The target is an NlpC/P60 domain-containing protein from Mycobacterium, and the sequence used here may be just one domain of it. Its binding site spans a helical stretch, neighbouring strands and several loops, with aromatic side chains scattered across it.

Target: MARIAVKAALTRLGRPYVWGPKGPNQFDCSGLVHWAYAQAGITLGPDTYTQIHQGAPVARGHVEAGDLIFPHAGHVMLAISPTECVEAQQSGVPVKISPMPASYVARRPA

Starting design, an 81-residue minibinder: QAGGRRLSLPEFIARMPGLAEFFHRNGAPGPGSIMKDPAALREAKRVIRELRPVVSANFADDPEMRRLYLDELDFRWRRVQ

This is the structural model for those sequences.
Amino acid sequence: MARIAVKAALTRLGRPYVWGPKGPNQFDCSGLVHWAYAQAGITLGPDTYTQIHQGAPVARGHVEAGDLIFPHAGHVMLAISPTECVEAQQSGVPVKISPMPASYVARRPA
Amino acid sequence: QAGGRRLSLPEFIARMPGLAEFFHRNGAPGPGSIMKDPAALREAKRVIRELRPVVSANFADDPEMRRLYLDELDFRWRRVQ
Repeated sequence: MARIAVKAALTRLGRPYVWGPKGPNQFDCSGLVHWAYAQAGITLGPDTYTQIHQGAPVARGHVEAGDLIFPHAGHVMLAISPTECVEAQQSGVPVKISPMPASYVARRPA
Repeated sequence: QAGGRRLSLPEFIARMPGLAEFFHRNGAPGPGSIMKDPAALREAKRVIRELRPVVSANFADDPEMRRLYLDELDFRWRRVQ
């Protein structure tokens, strides 16, 4: 499931950030993660405040591809490895790969 | 008074998308941003100051979630400076 979600999210690199949408061609931060996991048959909540409660806690240092990474309560990224995430960061920044943030909470939805 | 200071956890979580939208409309840099509006800046600062004790109270028994929400408020505080 996580592998399918990660693969799906990576097909969206370069797509525009727009506040509100959940794909397939425009995303906000939680919309990208929601869309990616929908391709794997998993329905996540509509925003970060819901998504942070979905899935098992993941300890720092134990992150795997597919984990949801929350640098704060208002933002979510999708881990593609222990050291990198894919994200829709903010207006003006297309979907991109970013380094794992220095501080975060992680959740494993699948 | 800040009527949201003692919200239940479900009520607080239900209000957070509205908070995020407020900062999106008023705090994001770029074309059409109104964060250079002094009234919007004052309101953003006021909201952040008032919400910190609400976050602390609502997550008193959940230090991980408390840190996560306080980190959001700190992130937004830095953007309105």

The target's helical stretch carries Y49, I52 and H53, a strand supplies V105, and loops contribute W19, D47, H72, A73 and G74. The binder meets them with its first and third helices. Every structure here, and every gain, loss or tie, comes from computation rather than measurement. Each variant is compared with the parent sequence, meaning the best design up to that point.

Q: Binder E72, in helix 3, hydrogen-bonds to target Y49 and rests against H72, A73 and G74. Does E72Q impair predicted binding?

A: Yes, predicted binding is impaired, and the model cannot place the binder with confidence. Glutamine has nearly the same shape but no charge, so it may be a poorer partner for the tyrosine hydroxyl, though there is no reliable structure to check.

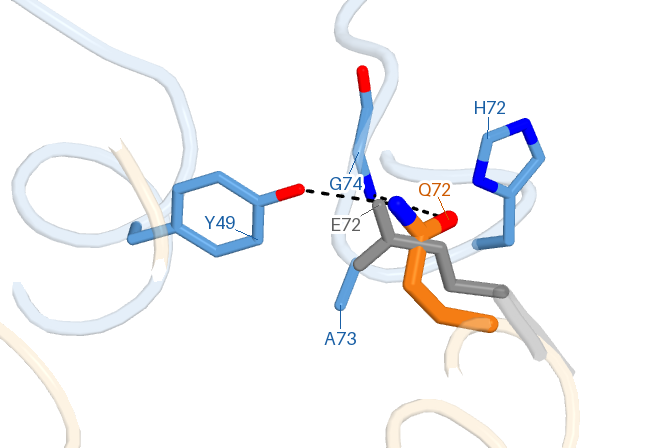
E72Q beside target Y49, H72, A73 and G74, with the old side chain gray, the new one orange and target residues blue. In every panel, a dashed line is a polar contact in that particular model; the text counts only contacts that most of the models share.

Q: Binder P17, in helix 1, lies against target Y49. How's predicted binding affected by P17L?

A: Positively, and this variant becomes the parent sequence. Leucine touches both Y49 and D47. Binder L9, F59 and Y69 now reach target H53, while a few contacts go, including binder E64's salt bridge to R107. Removing a proline may let the helix settle differently.

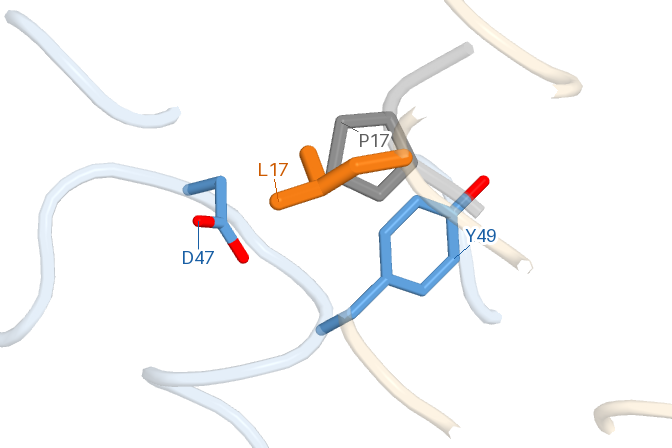
P17L with target D47 and Y49.

Q: Binder L17 now covers target D47 and Y49. If L17G were made, would modelled binding suffer?

A: No, it would hold about steady, and leucine stays. Glycine only grazes Y49, which suggests that the earlier gain owes more to losing proline than to adding leucine's bulk.

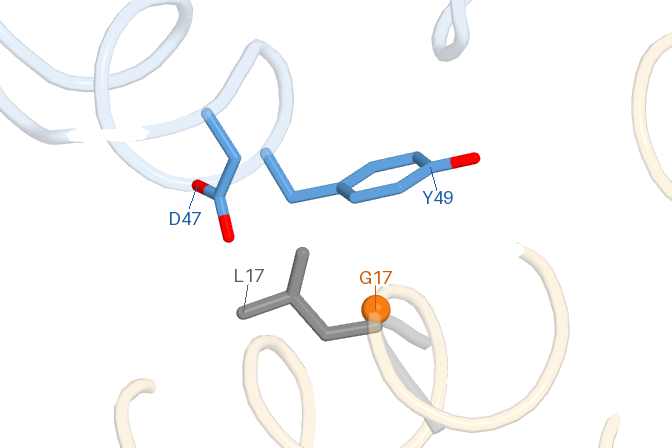
L17G with target D47 and Y49.

Q: Binder R76, in helix 3, just brushes target Y49. Is R76D likely to strengthen predicted binding?

A: No, it is probably neutral, and arginine stays. Aspartate has no lasting contact with the target. In this parent sequence, the position seems too loosely engaged for even a charge reversal to matter.

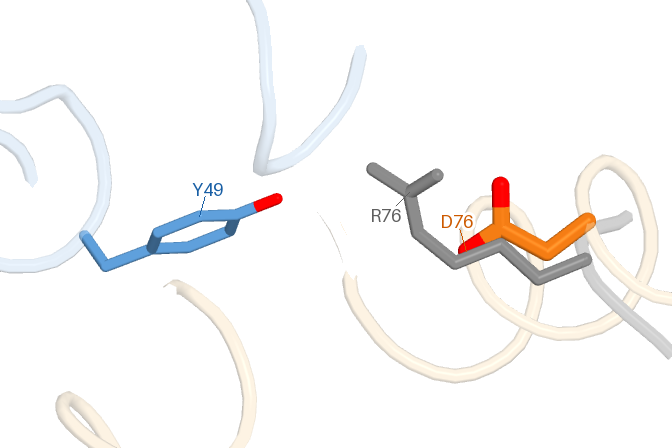
R76D with target Y49.

Q: Binder E72 hydrogen-bonds to target Y49 and the G74 backbone, and touches A73. Can E72Y be regarded as beneficial for modelled engagement of the target?

A: No, it is inconsequential and is not kept. Tyrosine preserves the bond to Y49 and lies along target H72, A73 and G74. Binder Y69 loses touch with Y49, so gains and losses may cancel.

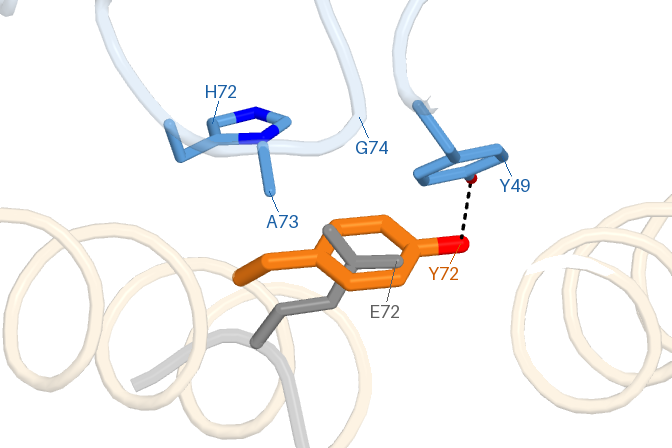
E72Y with target Y49, H72, A73 and G74.

Q: Binder M16, in helix 1, leans on target Y49. Does M16D impair predicted binding?

A: Yes, severely, and no trustworthy pose emerges. Methionine offers the aromatic ring a flexible, greasy surface, whereas a short, charged aspartate is probably costly to bury there.

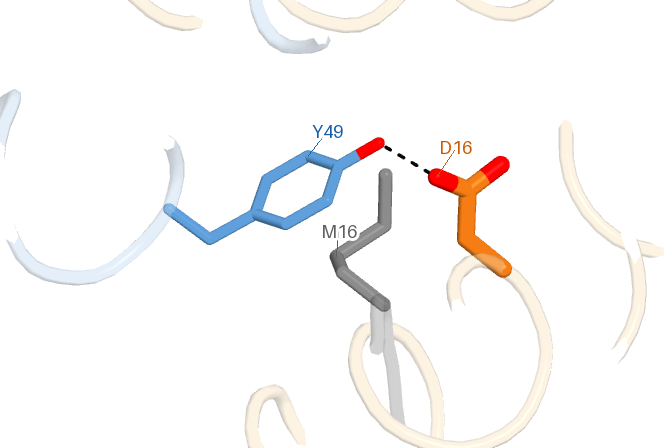
M16D with target Y49.

Q: Binder E64, in helix 3, sits against target V105. How's predicted binding affected by E64L?

A: It isn't, really, so glutamate stays. Leucine makes the same contact with V105, and this spot appears to need neither the charge nor a more hydrophobic side chain.

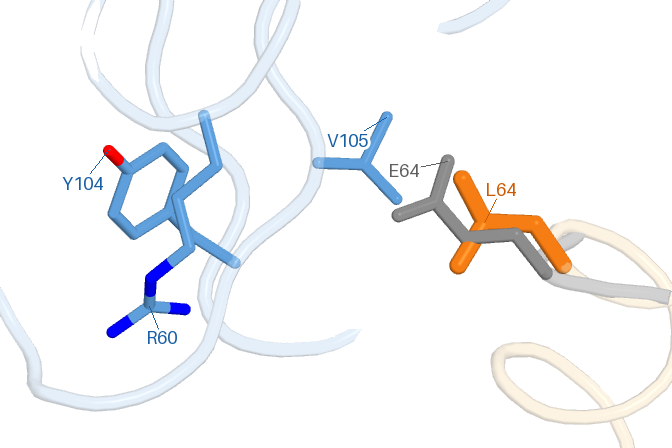
E64L with target R60, Y104 and V105.

Q: Binder E72 links target Y49 and the G74 backbone through hydrogen bonds. If E72V were made, would modelled binding suffer?

A: Yes, it would suffer. Valine touches target H72 and A73, but its side chain cannot hydrogen-bond and no longer meets Y49. That lost link is the likely cost.

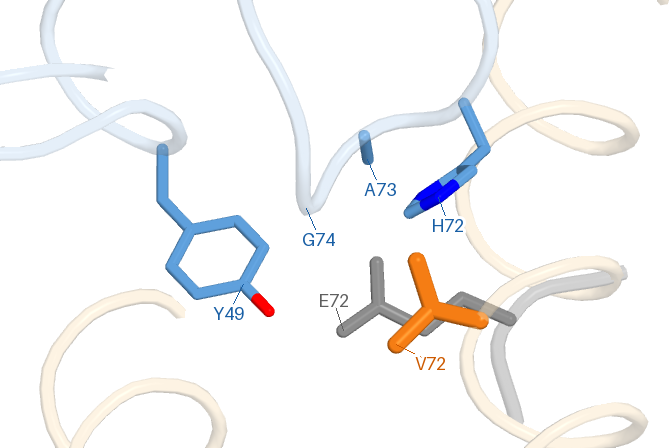
E72V with target Y49, H72, A73 and G74.

Q: The same binder glutamate also nestles against target Y49 and A73. Is E72D likely to strengthen predicted binding?

A: Yes, likely, and this is the new parent sequence. Aspartate gives up the G74 bond but keeps the one to Y49. Binder M65 gains contact with target H53, L68 with F70, and R67 hydrogen-bonds to S103. A shorter acid may let helix 3 sit more snugly.

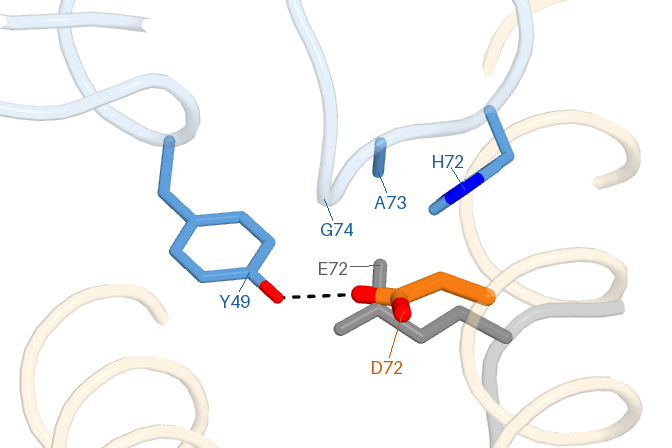
E72D with target Y49, H72, A73 and G74.

Q: With D72 in place, binder R76 hydrogen-bonds to target Y49. Can R76V be regarded as beneficial for modelled engagement?

A: No, it is detrimental. Valine makes no stable target contact, and binder F59 and M65 both come away from target H53. Arginine seems to matter now that it has a hydrogen bond to lose.

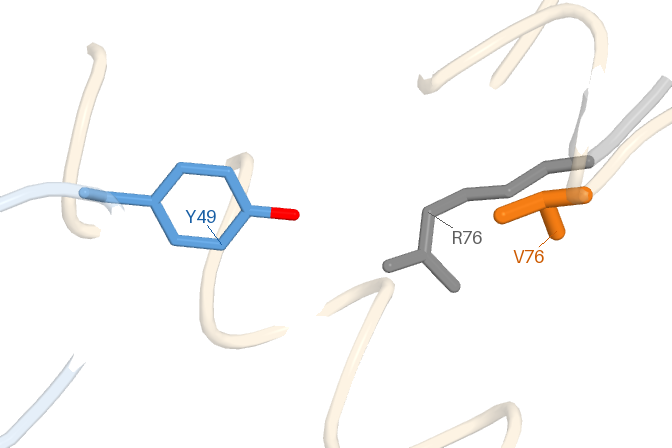
R76V with target Y49.

Q: Does R76H, another replacement for the binder arginine bonded to target Y49, impair predicted binding?

A: Yes, it is impaired. Histidine only skims Y49, and new hydrogen bonds from binder D72 to target H72 and the G74 backbone do not compensate. Polarity is apparently not enough without arginine's reach.

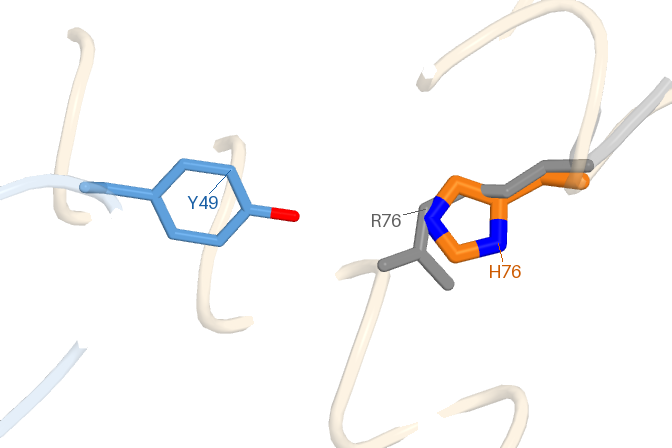
R76H with target Y49.

Q: Binder P29 lies in a loop and has no consistent contact with the target. How's predicted binding affected by P29S?

A: Positively, and the change joins the parent sequence. Serine settles against target W19, and binder P31 reaches Q90. Releasing proline's backbone constraint plausibly lets the loop approach the target.

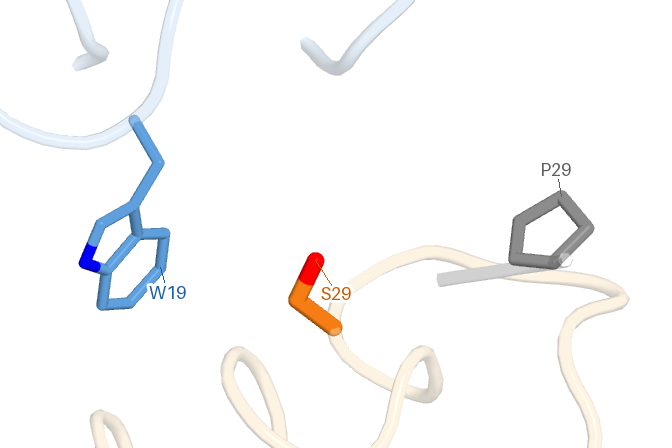
P29S with target W19, the old binder laid onto the new pose.

Q: Binder D72 hydrogen-bonds to target Y49 and touches A73. If D72T were made, would modelled binding suffer?

A: Yes, it would suffer badly. Threonine bonds to the A73 backbone instead of Y49, and binder L68 loses its own backbone bond to A73. As with valine, a short, branched side chain seems unable to hold the tyrosine.

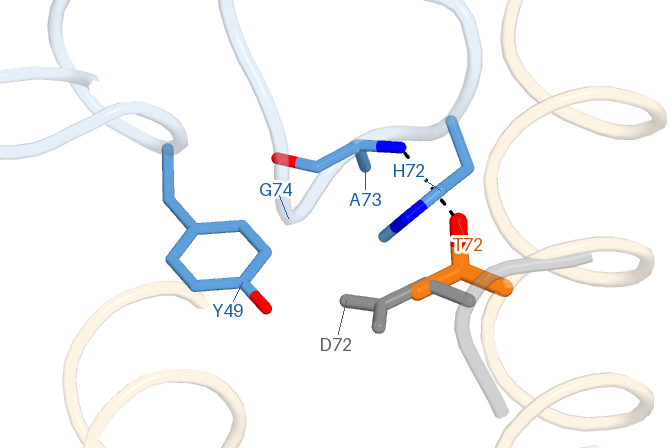
D72T with target Y49, H72, A73 and G74.

Q: Binder H24, in helix 1, rests on target W19. Is H24M likely to strengthen predicted binding?

A: No, it probably weakens it a great deal. Methionine finds no steady partner and the pose shifts: binder I13 and M16 leave target Y49, and L9 leaves H53. The ring-to-ring contact with W19 may hold the whole helix in position.

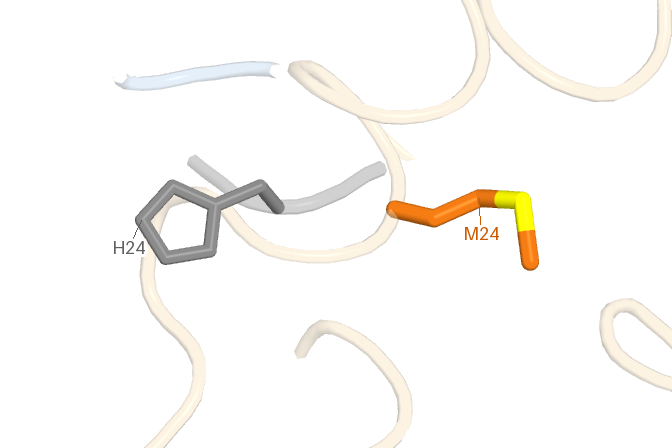
H24M, with the old binder laid onto the new pose and no target residue near enough to draw.

Q: Binder L68, in helix 3, touches target I52, F70, H72, A73 and V105, and shares a backbone hydrogen bond with A73. Can L68A be regarded as beneficial for modelled engagement?

A: Yes, it is beneficial, and the parent sequence takes it on. Alanine keeps only the contact and backbone bond with A73. The contacts don't explain the gain, though leucine may have been crowding the site.

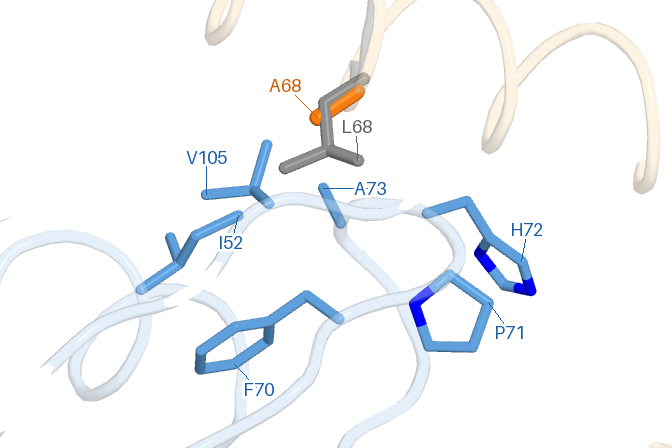
L68A with target I52, F70, P71, H72, A73 and V105.

Q: Binder R76 still hydrogen-bonds to target Y49. Does R76L impair predicted binding?

A: Yes, it is impaired. Leucine has no lasting hold on the target, although binder D72 picks up a bond to target H72. As with valine and histidine, the missing bond to Y49 is the likely cause.

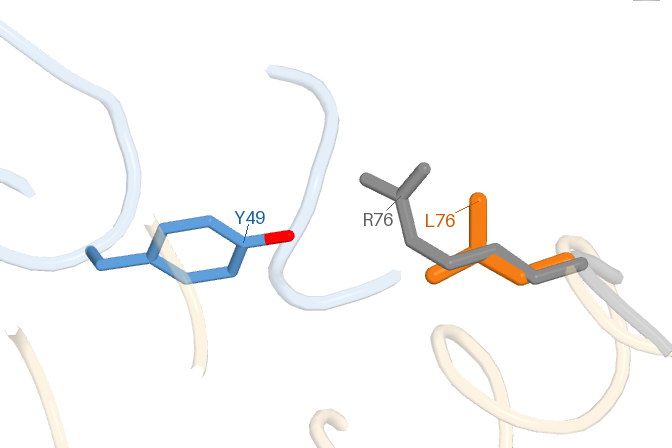
R76L with target Y49.

Q: Binder D71, in helix 3, lightly brushes target P71 and H72. How's predicted binding affected by D71A?

A: Hardly at all, and aspartate stays. Alanine still grazes H72. The position appears to lie at the rim of the interface, where the acid contributes little.

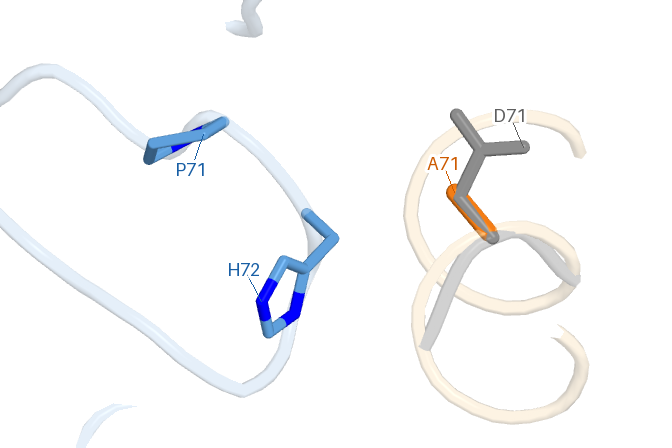
D71A with target P71 and H72.

Q: Binder M65, in helix 3, lies across target I52 and H53. If M65L were made, would modelled binding suffer?

A: No, it would hold roughly steady, and methionine stays. Leucine keeps I52 but loses H53, while binder E64 trades target V105 for a salt bridge with R60. Either hydrophobic side chain seems adequate against I52.

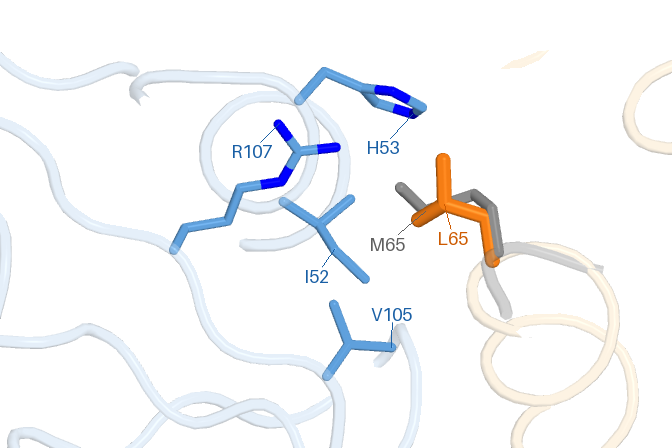
M65L with target I52, H53, V105 and R107.

Q: Binder D72 remains against target Y49 and A73, hydrogen-bonded to the former. Is D72Y likely to strengthen predicted binding?

A: No, it is probably neutral, and aspartate stays. Tyrosine keeps the bond and adds contact with target H72 and G74, but binder Y69 and R76 both lose Y49. The larger ring seems to displace about as much as it contributes.

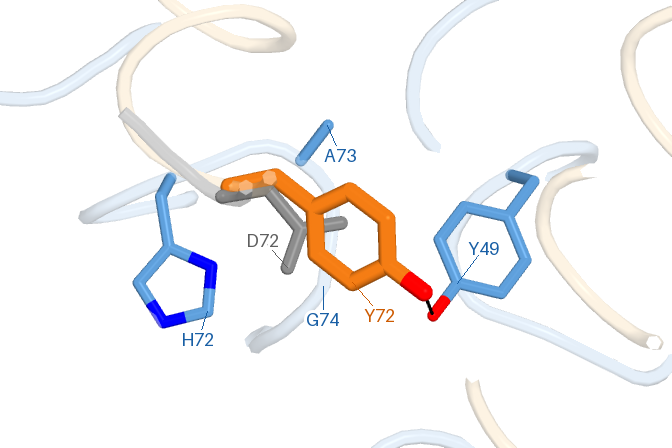
D72Y with target Y49, H72, A73 and G74.

The best design overall carries P17L+P29S+L68A+E72D. Its predicted binding is far better than that of the starting design, and its interface is modelled with confidence.

Best design: QAGGRRLSLPEFIARMLGLAEFFHRNGASGPGSIMKDPAALREAKRVIRELRPVVSANFADDPEMRRAYLDDLDFRWRRVQ

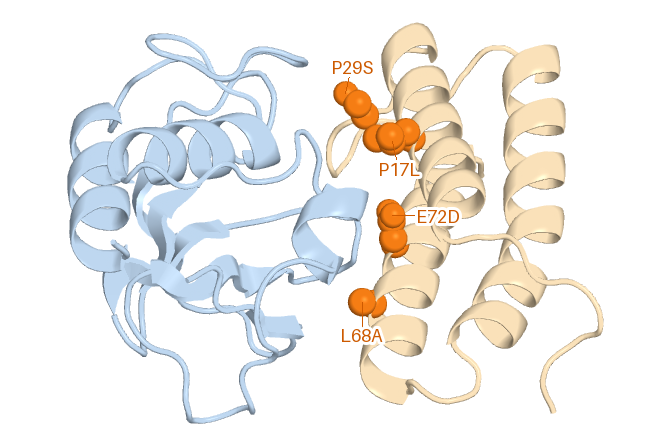
The whole final complex, with the target pale blue, the binder pale orange and side chains that differ from the start as orange spheres.

So what does this target want? The predictions favor a binder built around target Y49, with I13, M16, L17 and Y69 packed against it and D72 and R76 hydrogen-bonded to it. Position 16 does far better with hydrophobic methionine than with aspartate. Position 72 favors a side chain that keeps the Y49 bond: aspartate beats glutamate, tyrosine is tolerated, and glutamine, valine and threonine are ones to avoid. Alongside D72, position 76 prefers long, polar arginine to valine, histidine or leucine.

Around that core, the predictions favor keeping binder H24 on target W19, a hydrophobic residue at 65 against I52, and small alanine at 68, whose backbone bonds to target A73. Binder L9, F59 and Y69 also meet target H53, though they go untested here. Proline is best avoided at binder positions 17 and 29, while 64 and 71 tolerate the changes tried. Extra contact alone is a poor guide, since tyrosine at 72 touches more of the target for no predicted gain, and alanine at 68 touches less and does better.